A tyrosine on one strand marks the site on this target, a viral minor tail protein or one domain of it. Beside it runs a loop containing a proline and two aspartates. The binder is a 124-residue nanobody, numbered sequentially along its chain. Every structure and effect here is computed, and no binding was measured.

Target: MSVSINIGHTPNYATVYVGSLRLEFSYQTVIAFYGPDDSAVSVNAWGPTTGKHLNRVDGGDKANRVERDEFTRRLDAQLSKIGLS

Starting binder: QVQLVESGGGLVQAGDSLRVSCAGSGFTFSMASLGWFRQAPGKEREFVASIYNKRNINYADSVRGRFTISRDNAESMMYLQMNSLKPEDTAVYYCAAARWPPDDVENLSEYHYWGQGTQVTVSS

Co-folded model of the target and the binder:
């Protein structure tokens, strides 16, 4: 299973690839994931900087963002499929 | 299982318009980066257009201004409106999907799913 990290020009924002999963981090928190059979973007439960990171992910389409409890459950399911949770 | 199914291809005359469609299922359509590619006989498959969101739409130079890509996430549909068609637009048009935004939208290897293609033929 390969792991790679892509740190671009956006401060405190990182993209992490783990096997078939892509994760978007704002600071130390996953705010979006792209998995083989599920993907989601979190609602903003933080501040304006994470809001900008989220807008980078989905272009500001807040209607399709997922509440943190559901987001975390679905992320854990994808992590479990690749042996990480 | 993932499916991408193109439709709307056909035979038209130069100068005509045609709209091709792609229906997607089996993946999170709203978060996918979507693309149209085409392949003419004896040529390599080439990039036509891509769409991630309204701020990330790309076109090949040969179609810019004539073709318009769009998506309807509620219906899991992607469209390509092709105006002012030329004989050199003749090709099989393929729908493609990447589970996440590609670094290079023209790179075929960044797309995870492909449709079977729909033939577009433009006669002079």
């Amino acid at each position: 299973m390969s792991v790679s990290i892509n740190i671009g020009h956006t401060p405190n924002y990182a993209t992490v690839y783990v096997g078939s999963l892509r994760l978007e981090f704002s600071y130390q928190t996953v705010i979006a994931f792209y998995g083989p059979d599920d993907s989601a973007v979190s609602v903003n439960a933080w501040g304006p900087t994470t809001g900008k990171h989220l807008n980078r992910v989905d272009g500001g389409d807040k209607a399709n963002r997922v509440e943190r409890d559901e987001f975390t459950r679905r992320l854990d399911a994808q992590l479990s499929k690749i042996g990480l949770s | 299982q993932v499916q991408l199914v193109e439709s709307g291809g056909g035979l038209v005359q130069a100068g005509d318009s045609l709209r091709v469609s792609c229906a997607g299922s089996g993946f999170t359509f709203s978060m996918a980066s979507l693309g149209w590619f085409r392949q003419a006989p004896g040529k390599e498959r080439e990039f036509v257009a891509s769409i991630y969101n309204k701020r990330n739409i790309n076109y090949a130079d040969s179609v810019r201004g004539r073709f318009t890509i769009s998506r309807d996430n509620a219906e899991s549909m992607m469209y390509l409106q092709m105006n002012s068609l030329k004989p050199e637009d003749t090709a099989v048009y393929y729908c493609a999907a990447a589970r996440w935004p590609p670094d290079d939208v023209e790179n075929l290897s960044e797309y995870h799913y492909w449709g079977q293609g729909t033939q577009v033929t433009v006669s002079s």

Each round mutates the parent sequence, meaning the best design so far, and is judged against it.

## Round 1

Q: Is p.Asn53Arg likely to strengthen binding?

A: No, it probably weakens it. The binder's Asn53, in CDR2, only grazes target Asp58 and Gly59. Arginine might seem suited to this acidic neighborhood, but the variant finds no reliable placement, leaving no contacts to explain the decline.

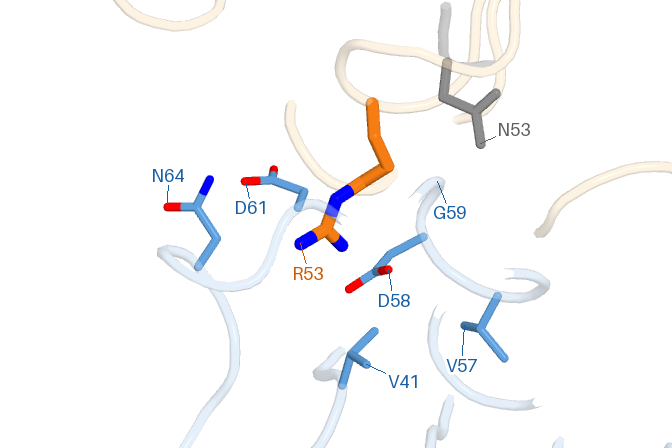
The p.Asn53Arg site near target Asp58, Gly59 and Asp61, with the old side chain gray, the new one orange and target residues blue. Dashes in these pictures mark polar contacts in a single prediction; a bond that most other predictions lack is treated as absent in the text.

## Round 2

Q: Will the target be bound less tightly after p.Ser30Phe?

A: No, more tightly, by prediction. Ser30 in CDR1 makes no lasting contact, whereas phenylalanine rests against target Asn64. The ring probably covers surface that serine cannot reach. Phe30 joins the parent sequence.

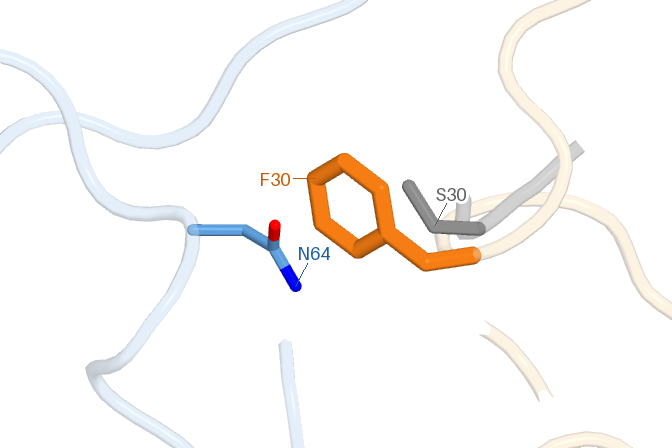
The p.Ser30Phe site with target Asn64.

## Round 3

Q: Do p.Met31Ile, p.Tyr52His and p.Tyr113His together reduce affinity?

A: Yes, predicted affinity falls sharply. In CDR1, Ile31 keeps methionine's contacts with target Tyr34, Ser39 and Val41 but loses Ala40. In CDR2, His52 still hydrogen-bonds to the target's Val57 backbone but no longer to Tyr34. Position 113 in CDR3 stays unengaged. Despite some new packing elsewhere, binder Arg99 loses its bond to target Ser20. No single mutation can be blamed.

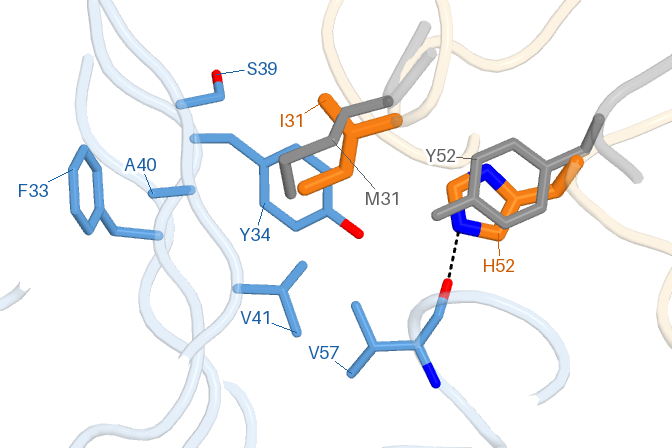
The p.Met31Ile and p.Tyr52His sites with target Tyr34, Ser39, Ala40, Val41 and Val57.

## Round 4

Q: Would dropping p.Trp100Tyr from the panel mean missing a better binder?

A: No, modelled binding declines steeply. Trp100 in CDR3 lies across target Tyr17, Ser20, Arg22 and Tyr34. Tyrosine no longer reaches Ser20, and neighboring Arg99 loses its hydrogen bond there too. A single ring seems too small for this patch.

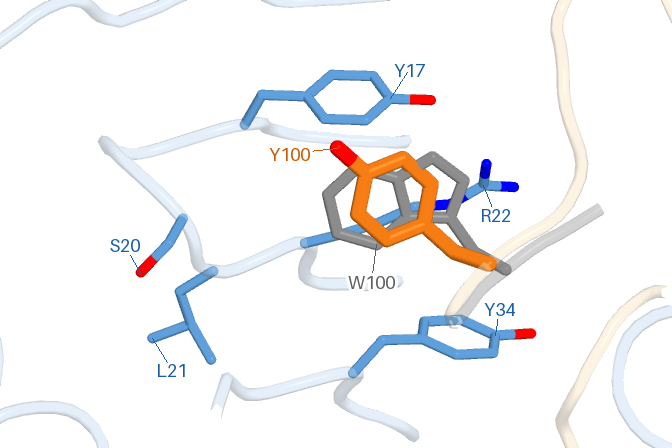
The p.Trp100Tyr site with target Tyr17, Ser20, Arg22 and Tyr34.

## Round 5

Q: Should I expect p.Arg99Met to leave binding intact, or change it?

A: Expect a change for the worse. Arg99 in CDR3 touches target Pro36 and hydrogen-bonds to the Ser20 backbone. Methionine keeps only Pro36, plausibly giving up a polar anchor for too little in return, although binder Asn53 now meets target Asp58.

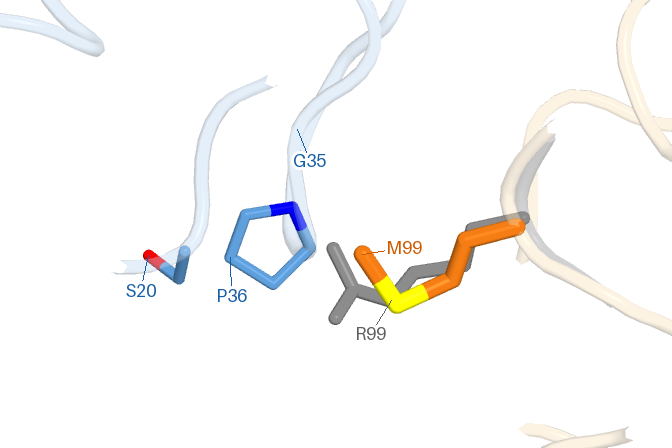
The p.Arg99Met site with target Ser20 and Pro36.

## Round 6

Q: Is binding gained or reduced with p.Arg99Tyr?

A: Gained, in the prediction. Arginine's bond to target Ser20 again disappears, but tyrosine lies against both Gly35 and Pro36, and binder Trp100 picks up target Leu21. A flat ring fits well over glycine and proline, which may repay the loss. Tyr99 is carried forward.

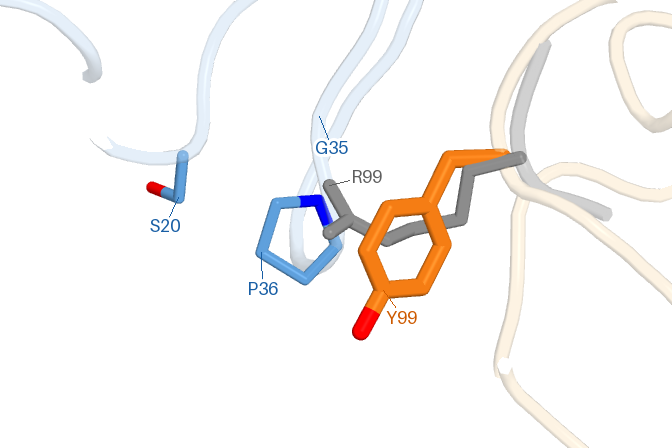
The p.Arg99Tyr site with target Ser20, Gly35 and Pro36.

## Round 7

Q: Is p.Pro101Asp likely to strengthen binding?

A: No, it probably weakens it greatly. Pro101 in CDR3 sits against target Tyr34, and its backbone hydrogen-bonds to Arg22. Aspartate could in principle pair with that arginine, but no trustworthy complex emerges. Proline's rigidity may be what shapes the loop.

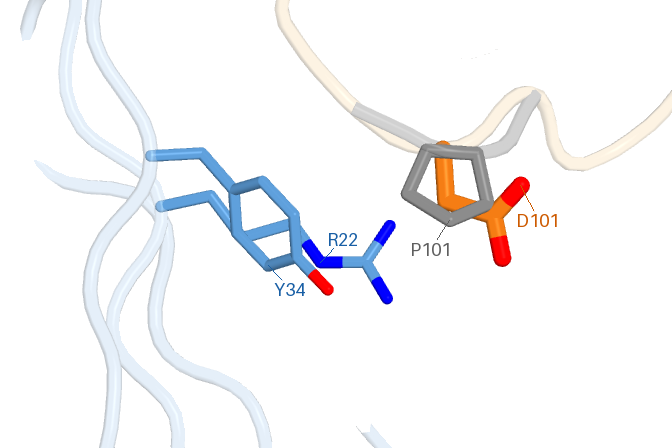
The p.Pro101Asp variant laid onto the parent's pose, with target Arg22 and Tyr34.

## Round 8

Q: Will the target be bound less tightly after p.Thr28Asn?

A: Yes, much less tightly, as modelled. Thr28 in CDR1 nestles against target Ser39 and hydrogen-bonds to its backbone. Asparagine merely brushes Asp38 and Ser39. Its longer amide apparently cannot reproduce threonine's fit.

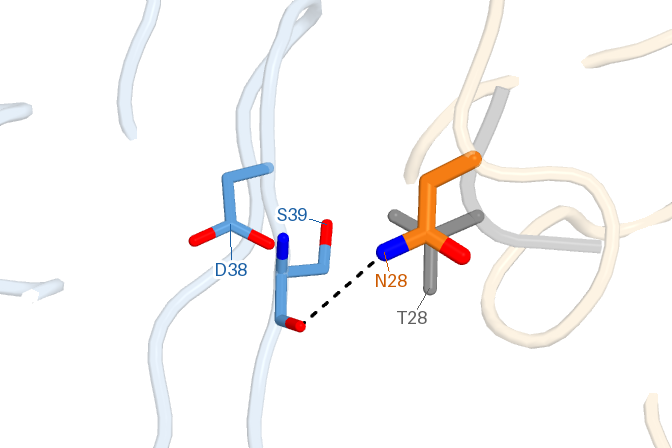
The p.Thr28Asn site with target Asp38 and Ser39.

## Round 9

Q: Do p.Tyr52Lys, p.Asn53Arg and p.Leu108Pro together reduce affinity?

A: No, they raise predicted affinity greatly. Lys52 gives up tyrosine's hydrogen bonds to target Tyr34 and Val57 and finds no stable partner. Arg53, replacing a loosely placed asparagine, lies along Asp58 and forms a salt bridge with Asp61. Position 108 in CDR3 makes no sustained contact before or after.

Elsewhere, binder Tyr113 gains a hydrogen bond to the target's Pro36 backbone, Tyr99 meets Ser20 and Pro101 packs against Arg22, while Met31 leaves Val41. Arg53 alone fared worse in round 1, so any benefit from it seems to depend on its surroundings. All three mutations enter the parent sequence, with the credit undivided.

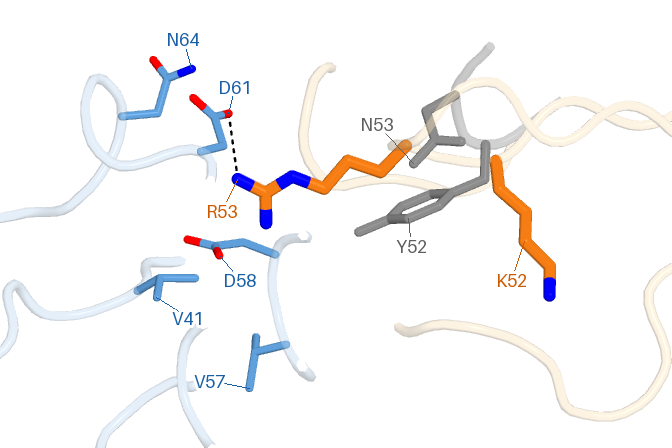
The p.Tyr52Lys and p.Asn53Arg sites, with the old binder laid onto the new pose near target Val57, Asp58 and Asp61.

## Round 10

Q: Would skipping p.Tyr99Phe mean missing a better binder?

A: No, computed binding drops heavily. In the current parent, Tyr99 hydrogen-bonds to the target's Ser20 backbone and contacts Ser20, Tyr34, Gly35 and Pro36. Phenylalanine retains only the last two, and binder Pro101 lets go of target Arg22. The hydroxyl probably helps seat this part of CDR3.

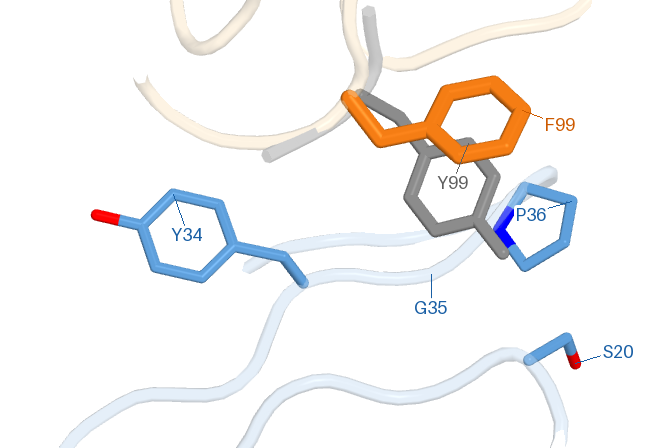
The p.Tyr99Phe site with target Ser20, Tyr34, Gly35 and Pro36.

## Round 11

Q: Should I expect p.Met31Trp to preserve binding, or change it?

A: Expect it to become far worse. Tryptophan keeps methionine's contacts with target Tyr34, Ser39 and Ala40 and adds Val41. However, binder Thr28 comes off Ser39 and Arg53 stops packing against Asp58. The bulky ring may push other anchors away.

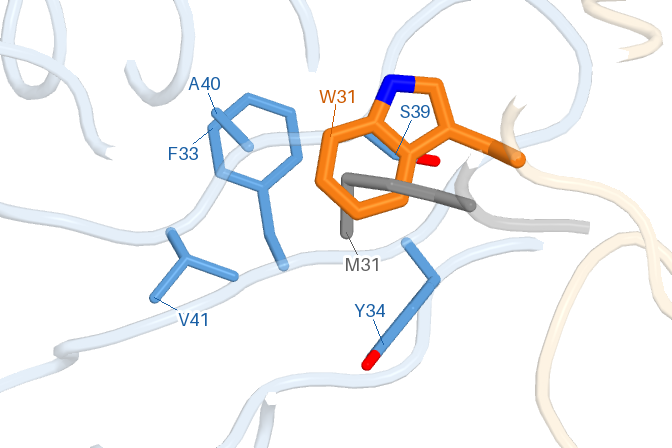
The p.Met31Trp site with target Tyr34, Ser39, Ala40 and Val41.

## Round 12

Q: Is binding gained or reduced with p.Tyr113Met?

A: Markedly reduced, by prediction. Tyr113 now rests on target Pro36 and hydrogen-bonds to its backbone, and methionine does neither. Binder Tyr99 also loses Ser20 and Tyr34, suggesting that the two binder tyrosines support each other.

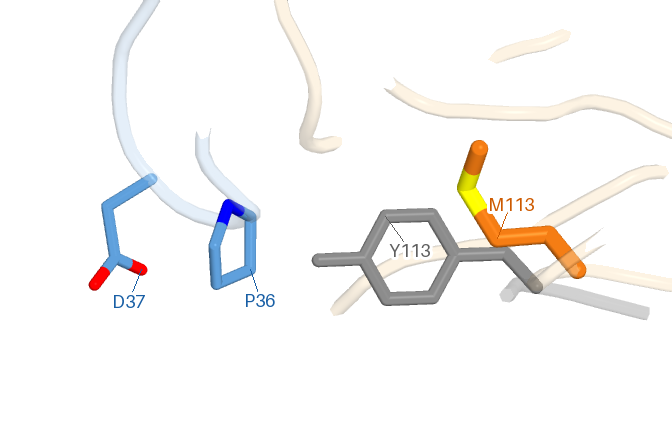
The p.Tyr113Met site with target Pro36 and Asp37.

## Round 13

Q: Are p.Thr28Ser, p.Arg53Asn and p.Trp100Phe together likely to strengthen binding?

A: No, they probably weaken it severely. Ser28 loses threonine's hydrogen bonds to target Asp38 and Ser39. Asn53 touches Asp58 and Gly59 but forfeits the Asp61 salt bridge. Phe100 falls short of Ser20 and Leu21, and binder Tyr99 slips off Ser20 and Tyr34. These losses echo rounds 4 and 8, but their shares cannot be separated.

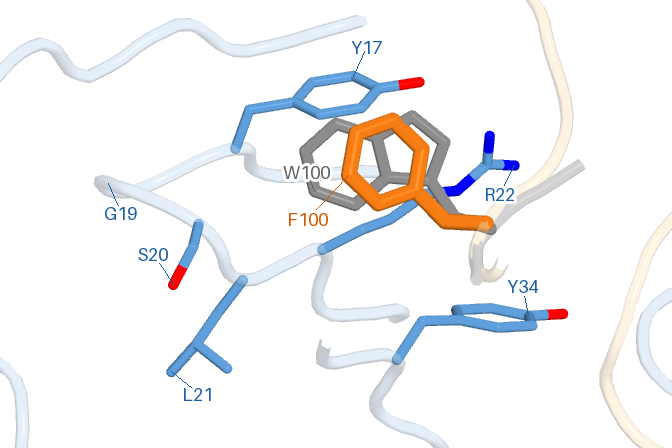
The p.Trp100Phe site with target Tyr17, Ser20, Leu21, Arg22 and Tyr34.

## Round 14

Q: Will the target be bound less tightly after p.Tyr99Trp?

A: Yes, the prediction is for looser binding. Tryptophan keeps the hydrogen bond to target Ser20 and touches the same residues as tyrosine, so the contacts do not explain the decline.

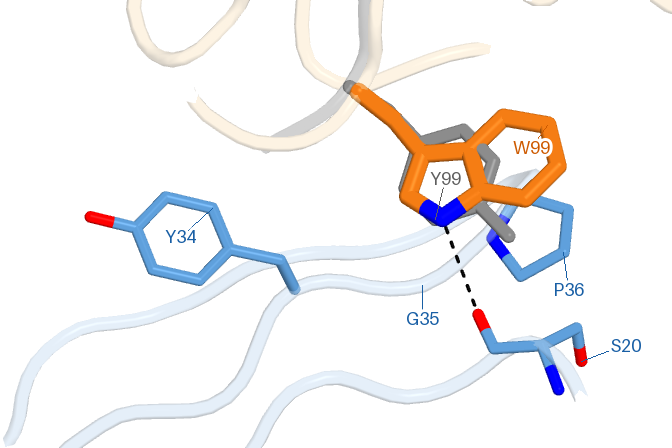
The p.Tyr99Trp site with target Ser20, Tyr34, Gly35 and Pro36.

## Round 15

Q: Does p.Phe30Tyr reduce affinity?

A: No, predicted affinity stays about the same. The ring remains against target Asn64 and adds a hydrogen bond to its backbone, while binder Met31 regains Val41. The new bond may only repay the water it displaces. The parent keeps Phe30.

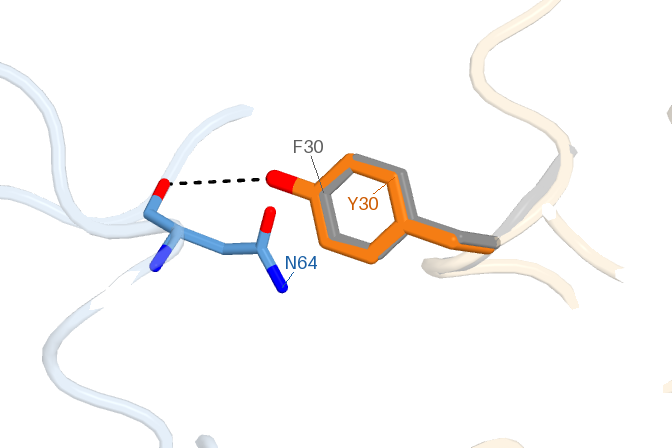
The p.Phe30Tyr site with target Asn64.

## Round 16

Q: Would leaving out p.Gly26Ala mean missing a better binder?

A: No, modelled binding is far weaker. Gly26 in CDR1 only skims target Pro36 and Asp37, yet with alanine the complex cannot be placed with confidence. The loop may need a backbone conformation that glycine adopts more easily.

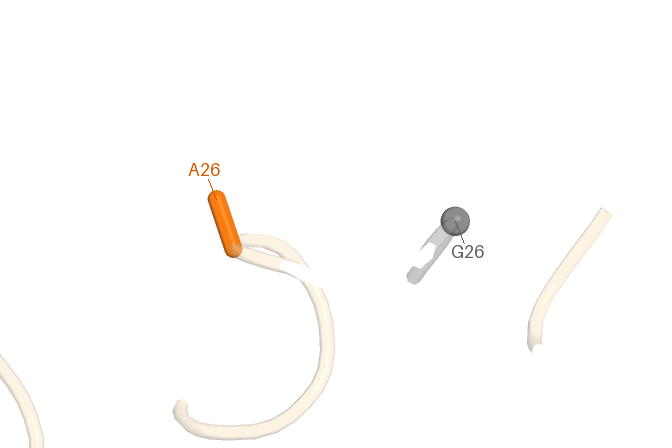
The p.Gly26Ala variant laid onto the parent's pose, with no target residue near enough to draw.

## What the target wants

The best design comes from round 9 and carries p.Ser30Phe, p.Tyr52Lys, p.Asn53Arg, p.Arg99Tyr and p.Leu108Pro. It is predicted to bind far better than the start, through a confidently modelled interface.

Final binder: QVQLVESGGGLVQAGDSLRVSCAGSGFTFFMASLGWFRQAPGKEREFVASIKRKRNINYADSVRGRFTISRDNAESMMYLQMNSLKPEDTAVYYCAAAYWPPDDVENPSEYHYWGQGTQVTVSS

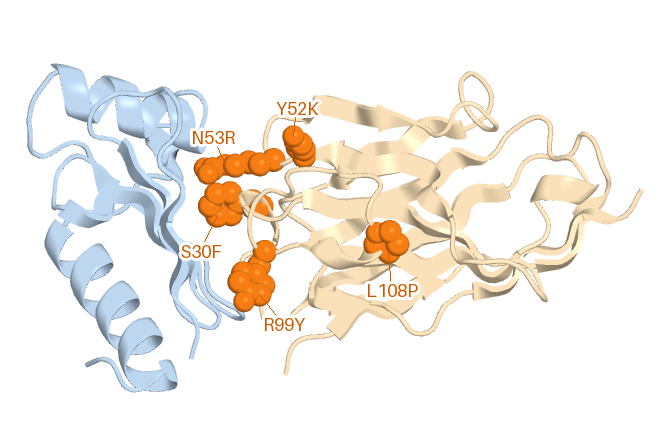
The final complex, with the target pale blue, the binder pale orange and the side chains that differ from the start as orange spheres.

In CDR3, the predictions favor Tyr99, whose ring covers target Gly35 and Pro36 while it hydrogen-bonds to Ser20. They also favor broad Trp100 across Tyr17, Ser20, Leu21, Arg22 and Tyr34, rigid Pro101 beside Arg22, and Tyr113 on Pro36.

In CDR1, they favor Gly26, threonine's compact hydroxyl at 28 for target Ser39, phenylalanine or tyrosine at 30 for Asn64, and flexible Met31 against Tyr34. In CDR2, Arg53 and Lys54 face the target's acidic stretch around Asp58, though Arg53 is favored only in the design that also has Lys52 and Pro108.

The predictions argue against shrinking the ring at 100, removing the hydroxyl at 99, putting a bulky ring at 31, or replacing Gly26 or Pro101. An added contact is not enough, especially when it costs anchors elsewhere.